Student: What is the target, and where does the binder sit?

Tutor: It is a PIN domain-containing protein from Spirosoma, possibly just one domain of it. A 91-residue minibinder lies against a patch of its helices and loops. All structures and binding effects here are predicted from modelled interfaces, not measured.

Student: These are the sequences.

Target: MIYFDTDVLVHYFVAYAPVQHQQSKVIVGQAMTDGQFYVSQLSMQELAHTMGKFNQPAPLVEEAMNILRSISPVNYNLSHFERAMQLATRTGFSSINDCLHTALAESQGCAEIITYNRKQFDIIKSLTTLKVTILKVDEVELK

Starting binder: MSELEQHVKDVLEELLKFKEYFSEEDVEDIKSLIEEVENNEDDELYVNLKIDVKGKEFFLNVEISPDEDEQFERDPADYFLKMVKERIKAQ

Backbone model:
Amino acid sequence: MIYFDTDVLVHYFVAYAPVQHQQSKVIVGQAMTDGQFYVSQLSMQELAHTMGKFNQPAPLVEEAMNILRSISPVNYNLSHFERAMQLATRTGFSSINDCLHTALAESQGCAEIITYNRKQFDIIKSLTTLKVTILKVDEVELK
Amino acid sequence: MSELEQHVKDVLEELLKFKEYFSEEDVEDIKSLIEEVENNEDDELYVNLKIDVKGKEFFLNVEISPDEDEQFERDPADYFLKMVKERIKAQ
């Protein structure tokens, strides 16, 4: 199972950045096809909030929630939060949600987290046994 | 002023360059928010704006705080400005 950080999901569902949108469509789409796609109820909450920030119509938000709901995502519990607090002593507590995503991925036995967020996940990758893939956008091909 | 506060101010100032496409009430709301951002001495600020362009409503909702992920406040603000400009140019 591959755990997708919310920023990847935002690029998947909201096409405001064409390169990241295309990249996330390929990566997330392949994971869905392979049965490897995973996220949590925290992901659902964050995605809905951020899609609201992008003024996405309610039907599009509902469609995104139905897609995520279909994999039966779990909610975090106190044990996840305690693990997230442990990570946040190193990343800073403003990153608590990234740490919660990491704790959820660990507890679900995910092999990998995929994210665009280099700042936080450069630190987190040294603190977890998960494979952390930080996606890069190279604009050399955009002329 | 924080980087996010400056960015939001820049978005609002860019909007005013198109003031002829907005109602007087919407223009005054934009000016009031610019002043609010400029005068903010707190660590937190909420910017909420609704404007109408050619019968379509556009919303900007930004939470400025030390603890927020700047990307998901900055990128929606940029997207808002892009969508407003596209509406202005639509035939």
């Amino acid at each position: 199972m591959i755990y997708f950080d919310t920023d990847v999901l935002v690029h998947y569902f909201v096409a405001y950045a064409p390169v990241q949108h295309q990249q996330s469509k390929v990566i997330v789409g392949q994971a869905m096809t392979d049965g490897q796609f995973y996220v949590s109820q925290l992901s659902m909450q964050e995605l809905a909030h951020t899609m609201g920030k992008f003024n996405q119509p309610a039907p599009l938000v509902e469609e995104a929630m139905n897609i995520l709901r279909s994999i039966s995502p779990v909610n975090y519990n106190l044990s996840h939060f305690e693990r997230a607090m442990q990570l946040a002593t190193r990343t800073g507590f403003s990153s608590i949600n990234d740490c919660l995503h990491t704790a959820l991925a660990e507890s679900q036995g995910c092999a990998e987290i995929i994210t665009y967020n280099r700042k936080q996940f450069d630190i987190i990758k040294s603190l977890t046994t998960l494979k952390v893939t930080i996606l890069k956008v190279d604009e050399v091909e955009l002329k | 002023m924080s980087e996010l506060e400056q960015h939001v101010k820049d978005v609002l100032e860019e909007l005013l360059k198109f003031k002829e496409y907005f109602s007087e009430e919407d223009v005054e709301d934009i000016k009031s928010l610019i002043e609010e951002v400029e005068n903010n001495e707190d660590d937190e600020l909420y910017v909420n704006l609704k404007i109408d362009v050619k019968g379509k409503e556009f919303f900007l909702n930004v939470e400025i705080s030390p603890d927020e992920d700047e990307q998901f406040e900055r990128d929606p603000a940029d997207y808002f400005l892009k969508m407003v400009k596209e509406r202005i140019k639509a035939q």

What touches what?

Tutor: On the binder's second strand, F59 and N61 make backbone hydrogen bonds to the target's N55 and K53. On its third helix, F72 packs against the target's D7, V10 and T50, E73 forms a salt bridge with K53, and D75 hydrogen-bonds to Y16. Binder P76 rests on the target's K53 and F54, and Y79 on Y16 and F54. Every swap is in the binder, and each trial is compared with the parent, the best design so far.

Student: How do F59N and F72Y together affect recognition of the target?

Tutor: Predicted recognition suffers, so the parent stays. No reliable pose emerges to replace the old contacts at F59 and F72. Tyrosine adds a hydroxyl that may fit poorly beside the target's D7, V10 and T50, but either swap could be responsible.

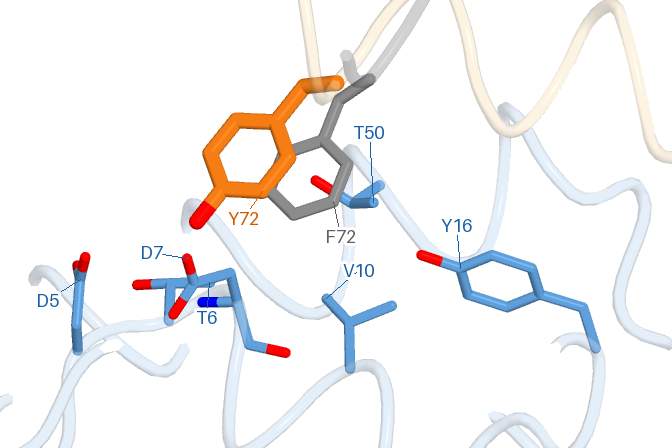
F72Y is shown near target D7, V10 and T50, with the old side chain gray, the new one orange and target residues blue. Each close-up shows one of several predicted models, with close polar atoms joined by dashes; a bond that most other predictions lack is treated as absent in the text.

Student: What is the net effect of F59L, V62Q and Y79E?

Tutor: A net loss in predicted binding, with an uncertain pose, and none is kept. Binder V62 only grazes the target's K53, whereas Y79 lies against Y16 and F54. A charged glutamate is plausibly a poor partner for those rings, though the swaps aren't separated.

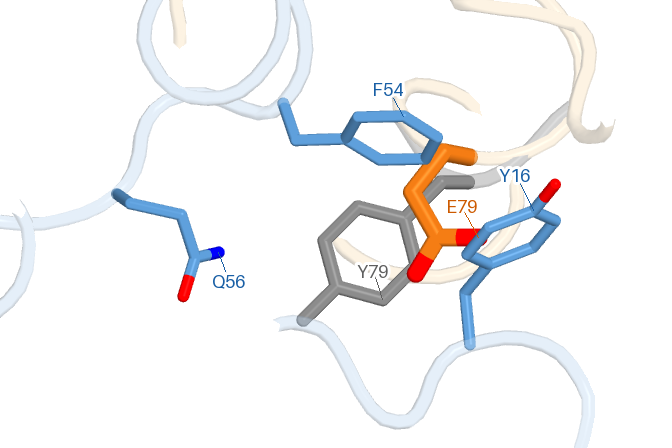
Y79E is laid onto the earlier design's pose beside target Y16, F54 and Q56.

Student: Does F59I with Q71N tend to improve or spoil binding?

Tutor: It tends to spoil it in the predictions, and the variant cannot be placed with confidence. The parent's Q71 hardly reaches the target's H11 and Y16, and F59 bonds through its backbone, which isoleucine also has. The contacts don't explain this loss. We keep the starting design.

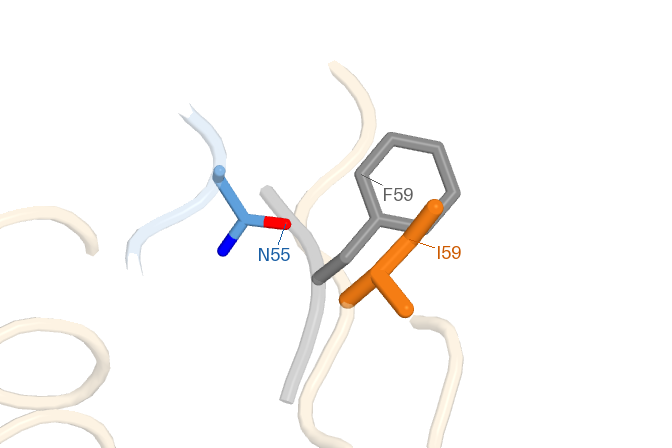
F59I is shown beside target N55.

Student: Do F59K, D67G and F72M push affinity up or down?

Tutor: Up, as modelled, and this becomes the parent. K59 retains the backbone bond to the target's N55, so that bond doesn't require phenylalanine. G67, in a loop, only brushes the target's S94, as the aspartate did. M72 still packs on D7 and V10 but leaves T50. Flexible methionine may settle more easily than a rigid ring, although this trial cannot assign the credit.

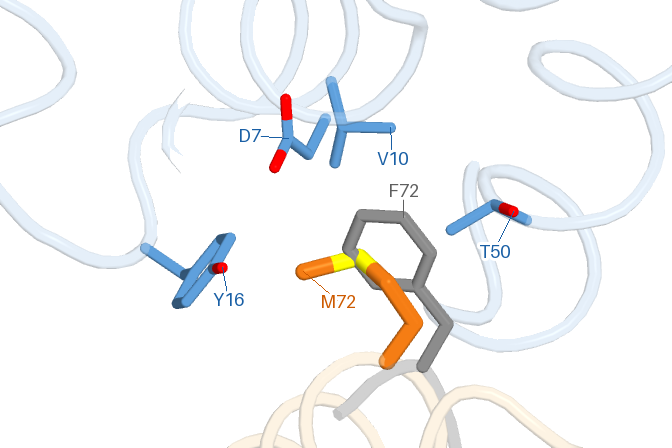
F72M is shown among target D7, V10, Y16 and T50.

Student: Could G67D cost the binder some grip?

Tutor: Yes, the predicted grip loosens, so glycine stays. The restored aspartate packs against the target's S94, which glycine scarcely touches, so more contact isn't automatically better. This reversal isolates position 67 and suggests that the loop benefits from glycine's backbone freedom or its lack of charge.

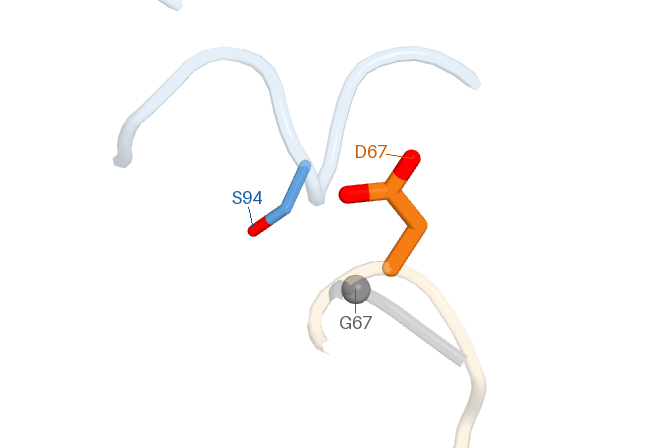
G67D is shown beside target S94.

Student: What does N61Y do to recognition?

Tutor: Predicted recognition looks essentially the same, and the parent is unchanged. The binder's N61 makes a backbone hydrogen bond to the target's K53, while Y61 packs against that residue instead. A ring can lie along lysine's hydrocarbon stem, and the exchange appears roughly even.

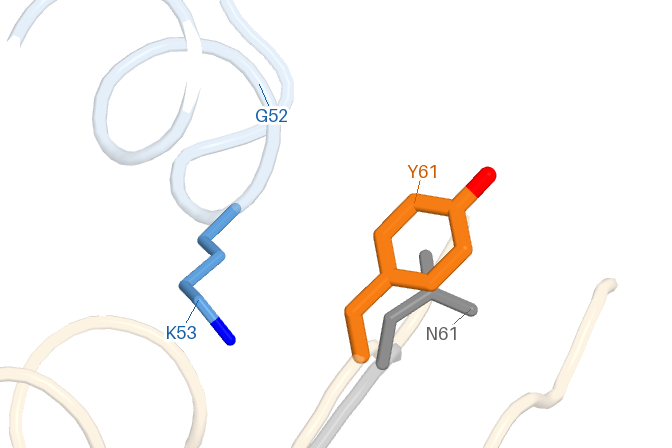
N61Y is shown near target G52 and K53.

Student: What is the net effect of D75E with Y79I?

Tutor: A large net loss in computed binding, with no dependable pose. Both are dropped. In the parent, D75 hydrogen-bonds to the target's Y16, and both D75 and Y79 pack on Y16 and F54. A longer acid could misplace that bond, and isoleucine lacks tyrosine's broad face, so either might disturb this aromatic patch.

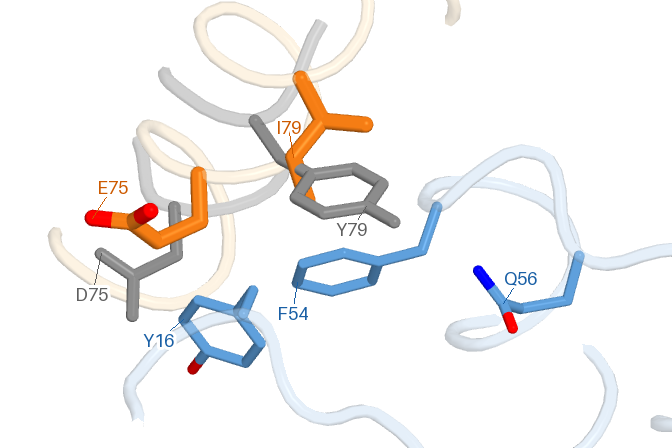
D75E and Y79I are shown near target Y16, F54 and Q56.

Student: Does E73Q with Y79V tend to improve or spoil binding?

Tutor: It is predicted to spoil it badly, leaving the pose unresolved and the parent in place. Neutral glutamine cannot reproduce E73's salt bridge with the target's K53, and valine is probably too short to span Y16 and F54 as Y79 does. Their shares of the loss are unknown.

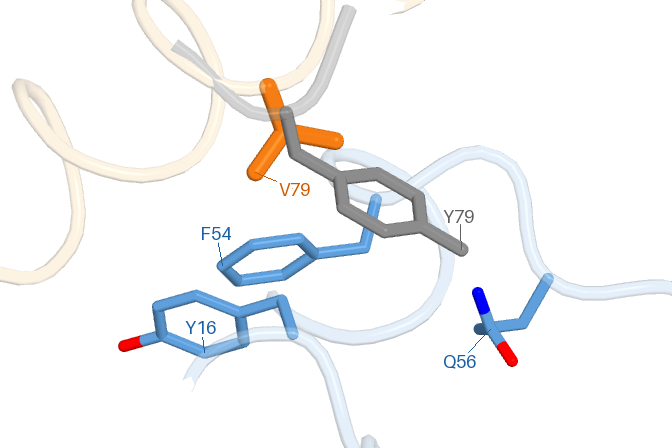
Y79V is shown near target Y16, F54 and Q56.

Student: Does E63V push affinity up or down?

Tutor: Down, by prediction, and without a trustworthy pose, so it isn't kept. E63, on the binder's second strand, only skims the target's H49 and K53, so direct contact explains little. Its negative charge may still be useful near the lysine, and valine offers none.

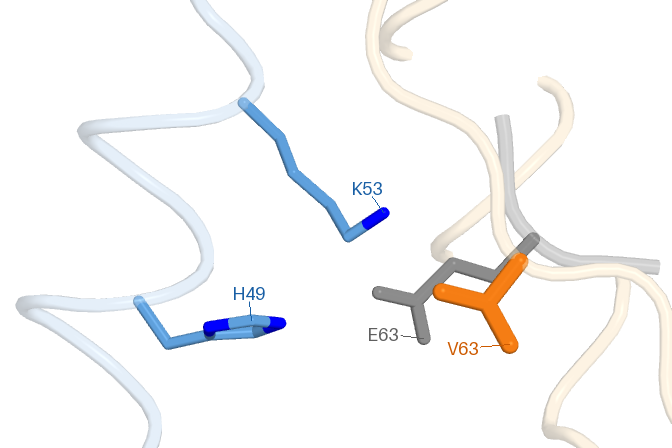
E63V is shown near target H49 and K53.

Student: Could E63P with K82R cost some grip?

Tutor: Yes, the modelled grip loosens sharply, no clear pose is found, and both are discarded. Binder K82, in the third helix, has no steady target contact, and arginine preserves its charge. Proline removes the acid near the target's K53 and a backbone NH that strands use for pairing. That makes it the likelier cause, though it isn't tested alone.

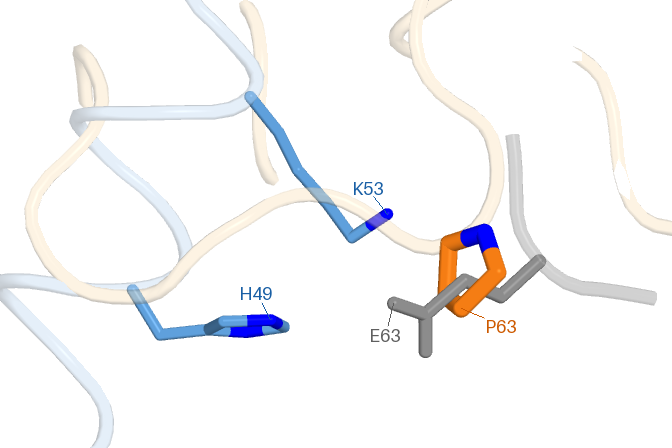
E63P is laid onto the earlier design's pose near target H49 and K53.

Student: How do D52T and M83L affect recognition?

Tutor: Predicted recognition improves, and both join the parent. Position 52, on the binder's first strand, makes no lasting target contact before or after. M83 has none either, but L83 packs on the target's N55, extending the third helix's footprint. That may be the benefit, though threonine, which favors strands, could also steady the fold.

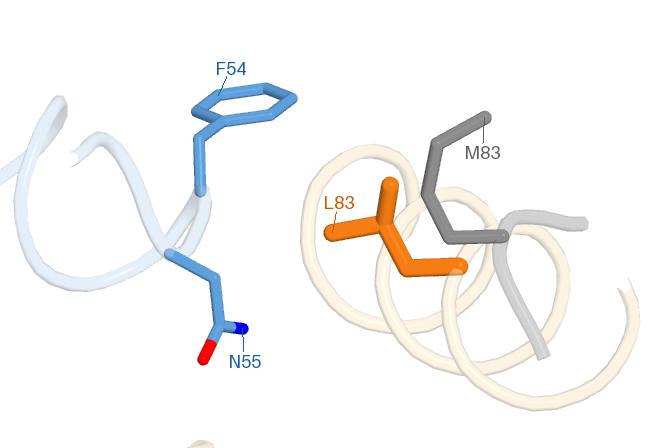
M83L is shown beside target F54 and N55.

Student: What is the net effect of E68P with L83V?

Tutor: A large net loss is predicted, and the pose is in doubt, so neither is retained. Valine is shorter than leucine and less comfortable in a helix, so it may give up the packing on the target's N55. Binder E68 has no steady target contact, but proline could force its loop into an unsuitable shape.

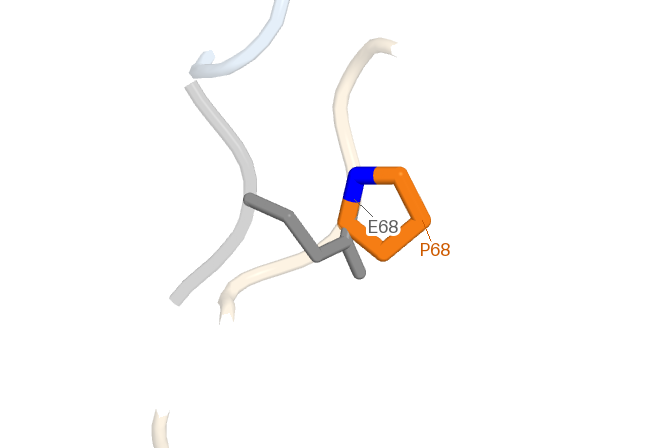
E68P is shown with no target residue close enough to draw.

Student: Does E63D with E68S tend to improve or spoil binding?

Tutor: It tends to improve predicted binding, and both are carried forward. Where E63 only skims the target's H49 and K53, D63 forms a salt bridge with K53. The shorter acid seems to position its charge better. S68, like the glutamate, has no consistent target contact here, though an indirect contribution remains possible.

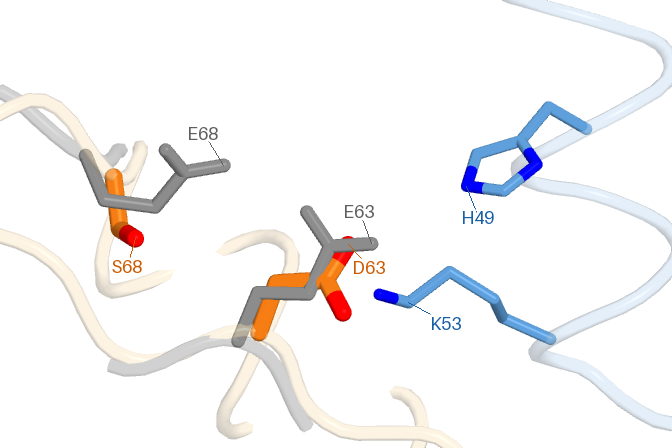
E63D and E68S are shown, with target H49 and K53.

Student: Does P76I push affinity up or down?

Tutor: Up, in the model, giving a new parent. Isoleucine packs on the target's K53 and F54, as proline did, but offers more hydrophobic surface and restores a backbone NH in the helix. Binder M72 now also reaches F54, while D63 loses its salt bridge with K53. Better packing around F54 apparently outweighs that loss.

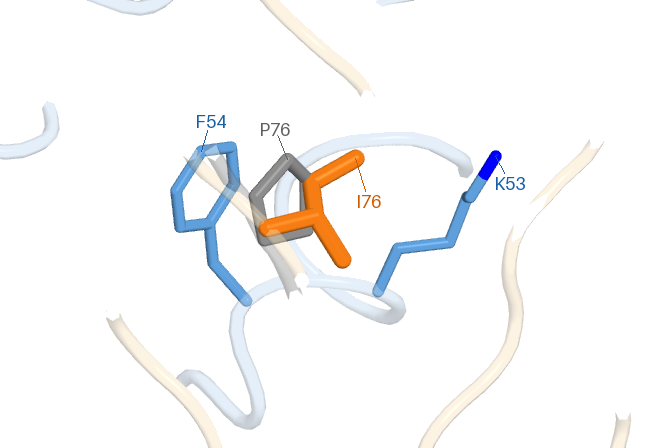
P76I is shown against target K53 and F54.

Student: Could S65G with E70D cost some grip?

Tutor: No, the predicted grip tightens, and both are kept. Neither position had a steady target contact. Now G65 makes a backbone hydrogen bond to the target's K119, and D70, in the third helix, packs on that lysine and forms a salt bridge with it. Binder P66 and G67 gain backbone bonds to the target's Q120 and S94 respectively, and D63 regains K53. Glycine may let the loop settle while aspartate anchors it, but their effects aren't separated.

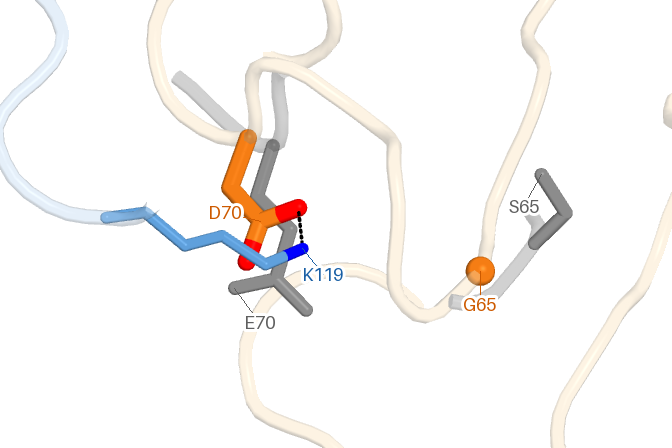
E70D and S65G are shown near target K119.

Student: How do I76A and Y79H affect recognition?

Tutor: Predicted recognition suffers greatly, so the parent stands. A76 still touches the target's K53 and F54, and H79 still touches Y16 and F54. Elsewhere, binder N61 gains a backbone bond to K53 while S68 loses a hydrogen bond to K119. Both new side chains are smaller, and histidine is more polar, so they probably cover the same partners less well.

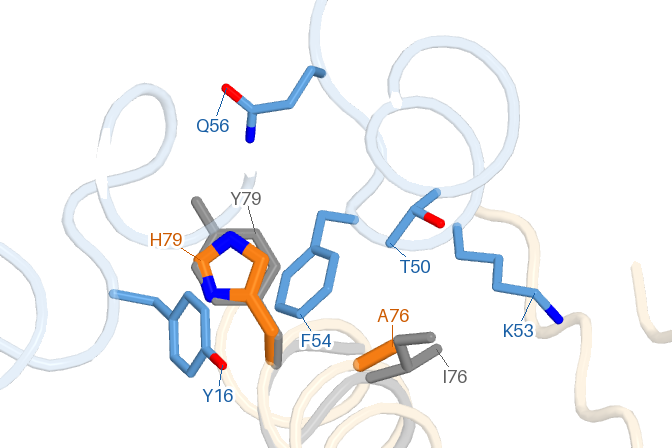
Y79H and I76A are shown near target Y16, K53 and F54.

Student: Which design is best overall?

Tutor: The parent carrying D52T, F59K, E63D, S65G, D67G, E68S, E70D, F72M, P76I and M83L. Its predicted binding is far better than the start's, and its interface is modelled with confidence.

Final binder: MSELEQHVKDVLEELLKFKEYFSEEDVEDIKSLIEEVENNEDDELYVNLKITVKGKEFKLNVDIGPGSDDQMERDIADYFLKLVKERIKAQ

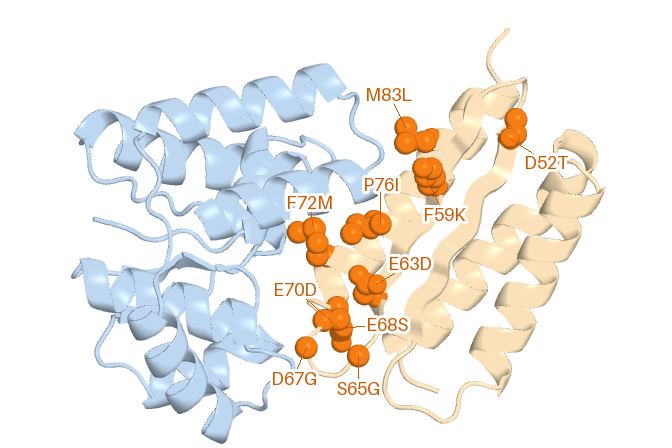
The final complex is shown with the target pale blue, the binder pale orange and side chains that differ from the start as orange spheres.

Student: So what does this target want from a binder?

Tutor: The predictions favor substantial hydrophobic side chains along the binder's third helix: M72 against the target's D7, V10, T50 and F54, I76 against K53 and F54, and Y79 against Y16 and F54. Binder L83 adds packing on N55, and D75 hydrogen-bonds to Y16.

They also favor acids facing the target's lysines, with D63 and E73 at K53 and D70 at K119. Backbone bonds complete the interface, from binder K59 to N55 and from the glycine-containing loop at 65 to 68 to S94, K119 and Q120. Binder D69 packs on the target's N117 but sits near the like-charged D7, a possible weakness left untested.

The clearest things to avoid are valine at binder position 63 and aspartate at 67. Replacing Y79, shrinking 76 or 83, and putting proline at 63 or 68 also accompany predicted losses, though always alongside other swaps.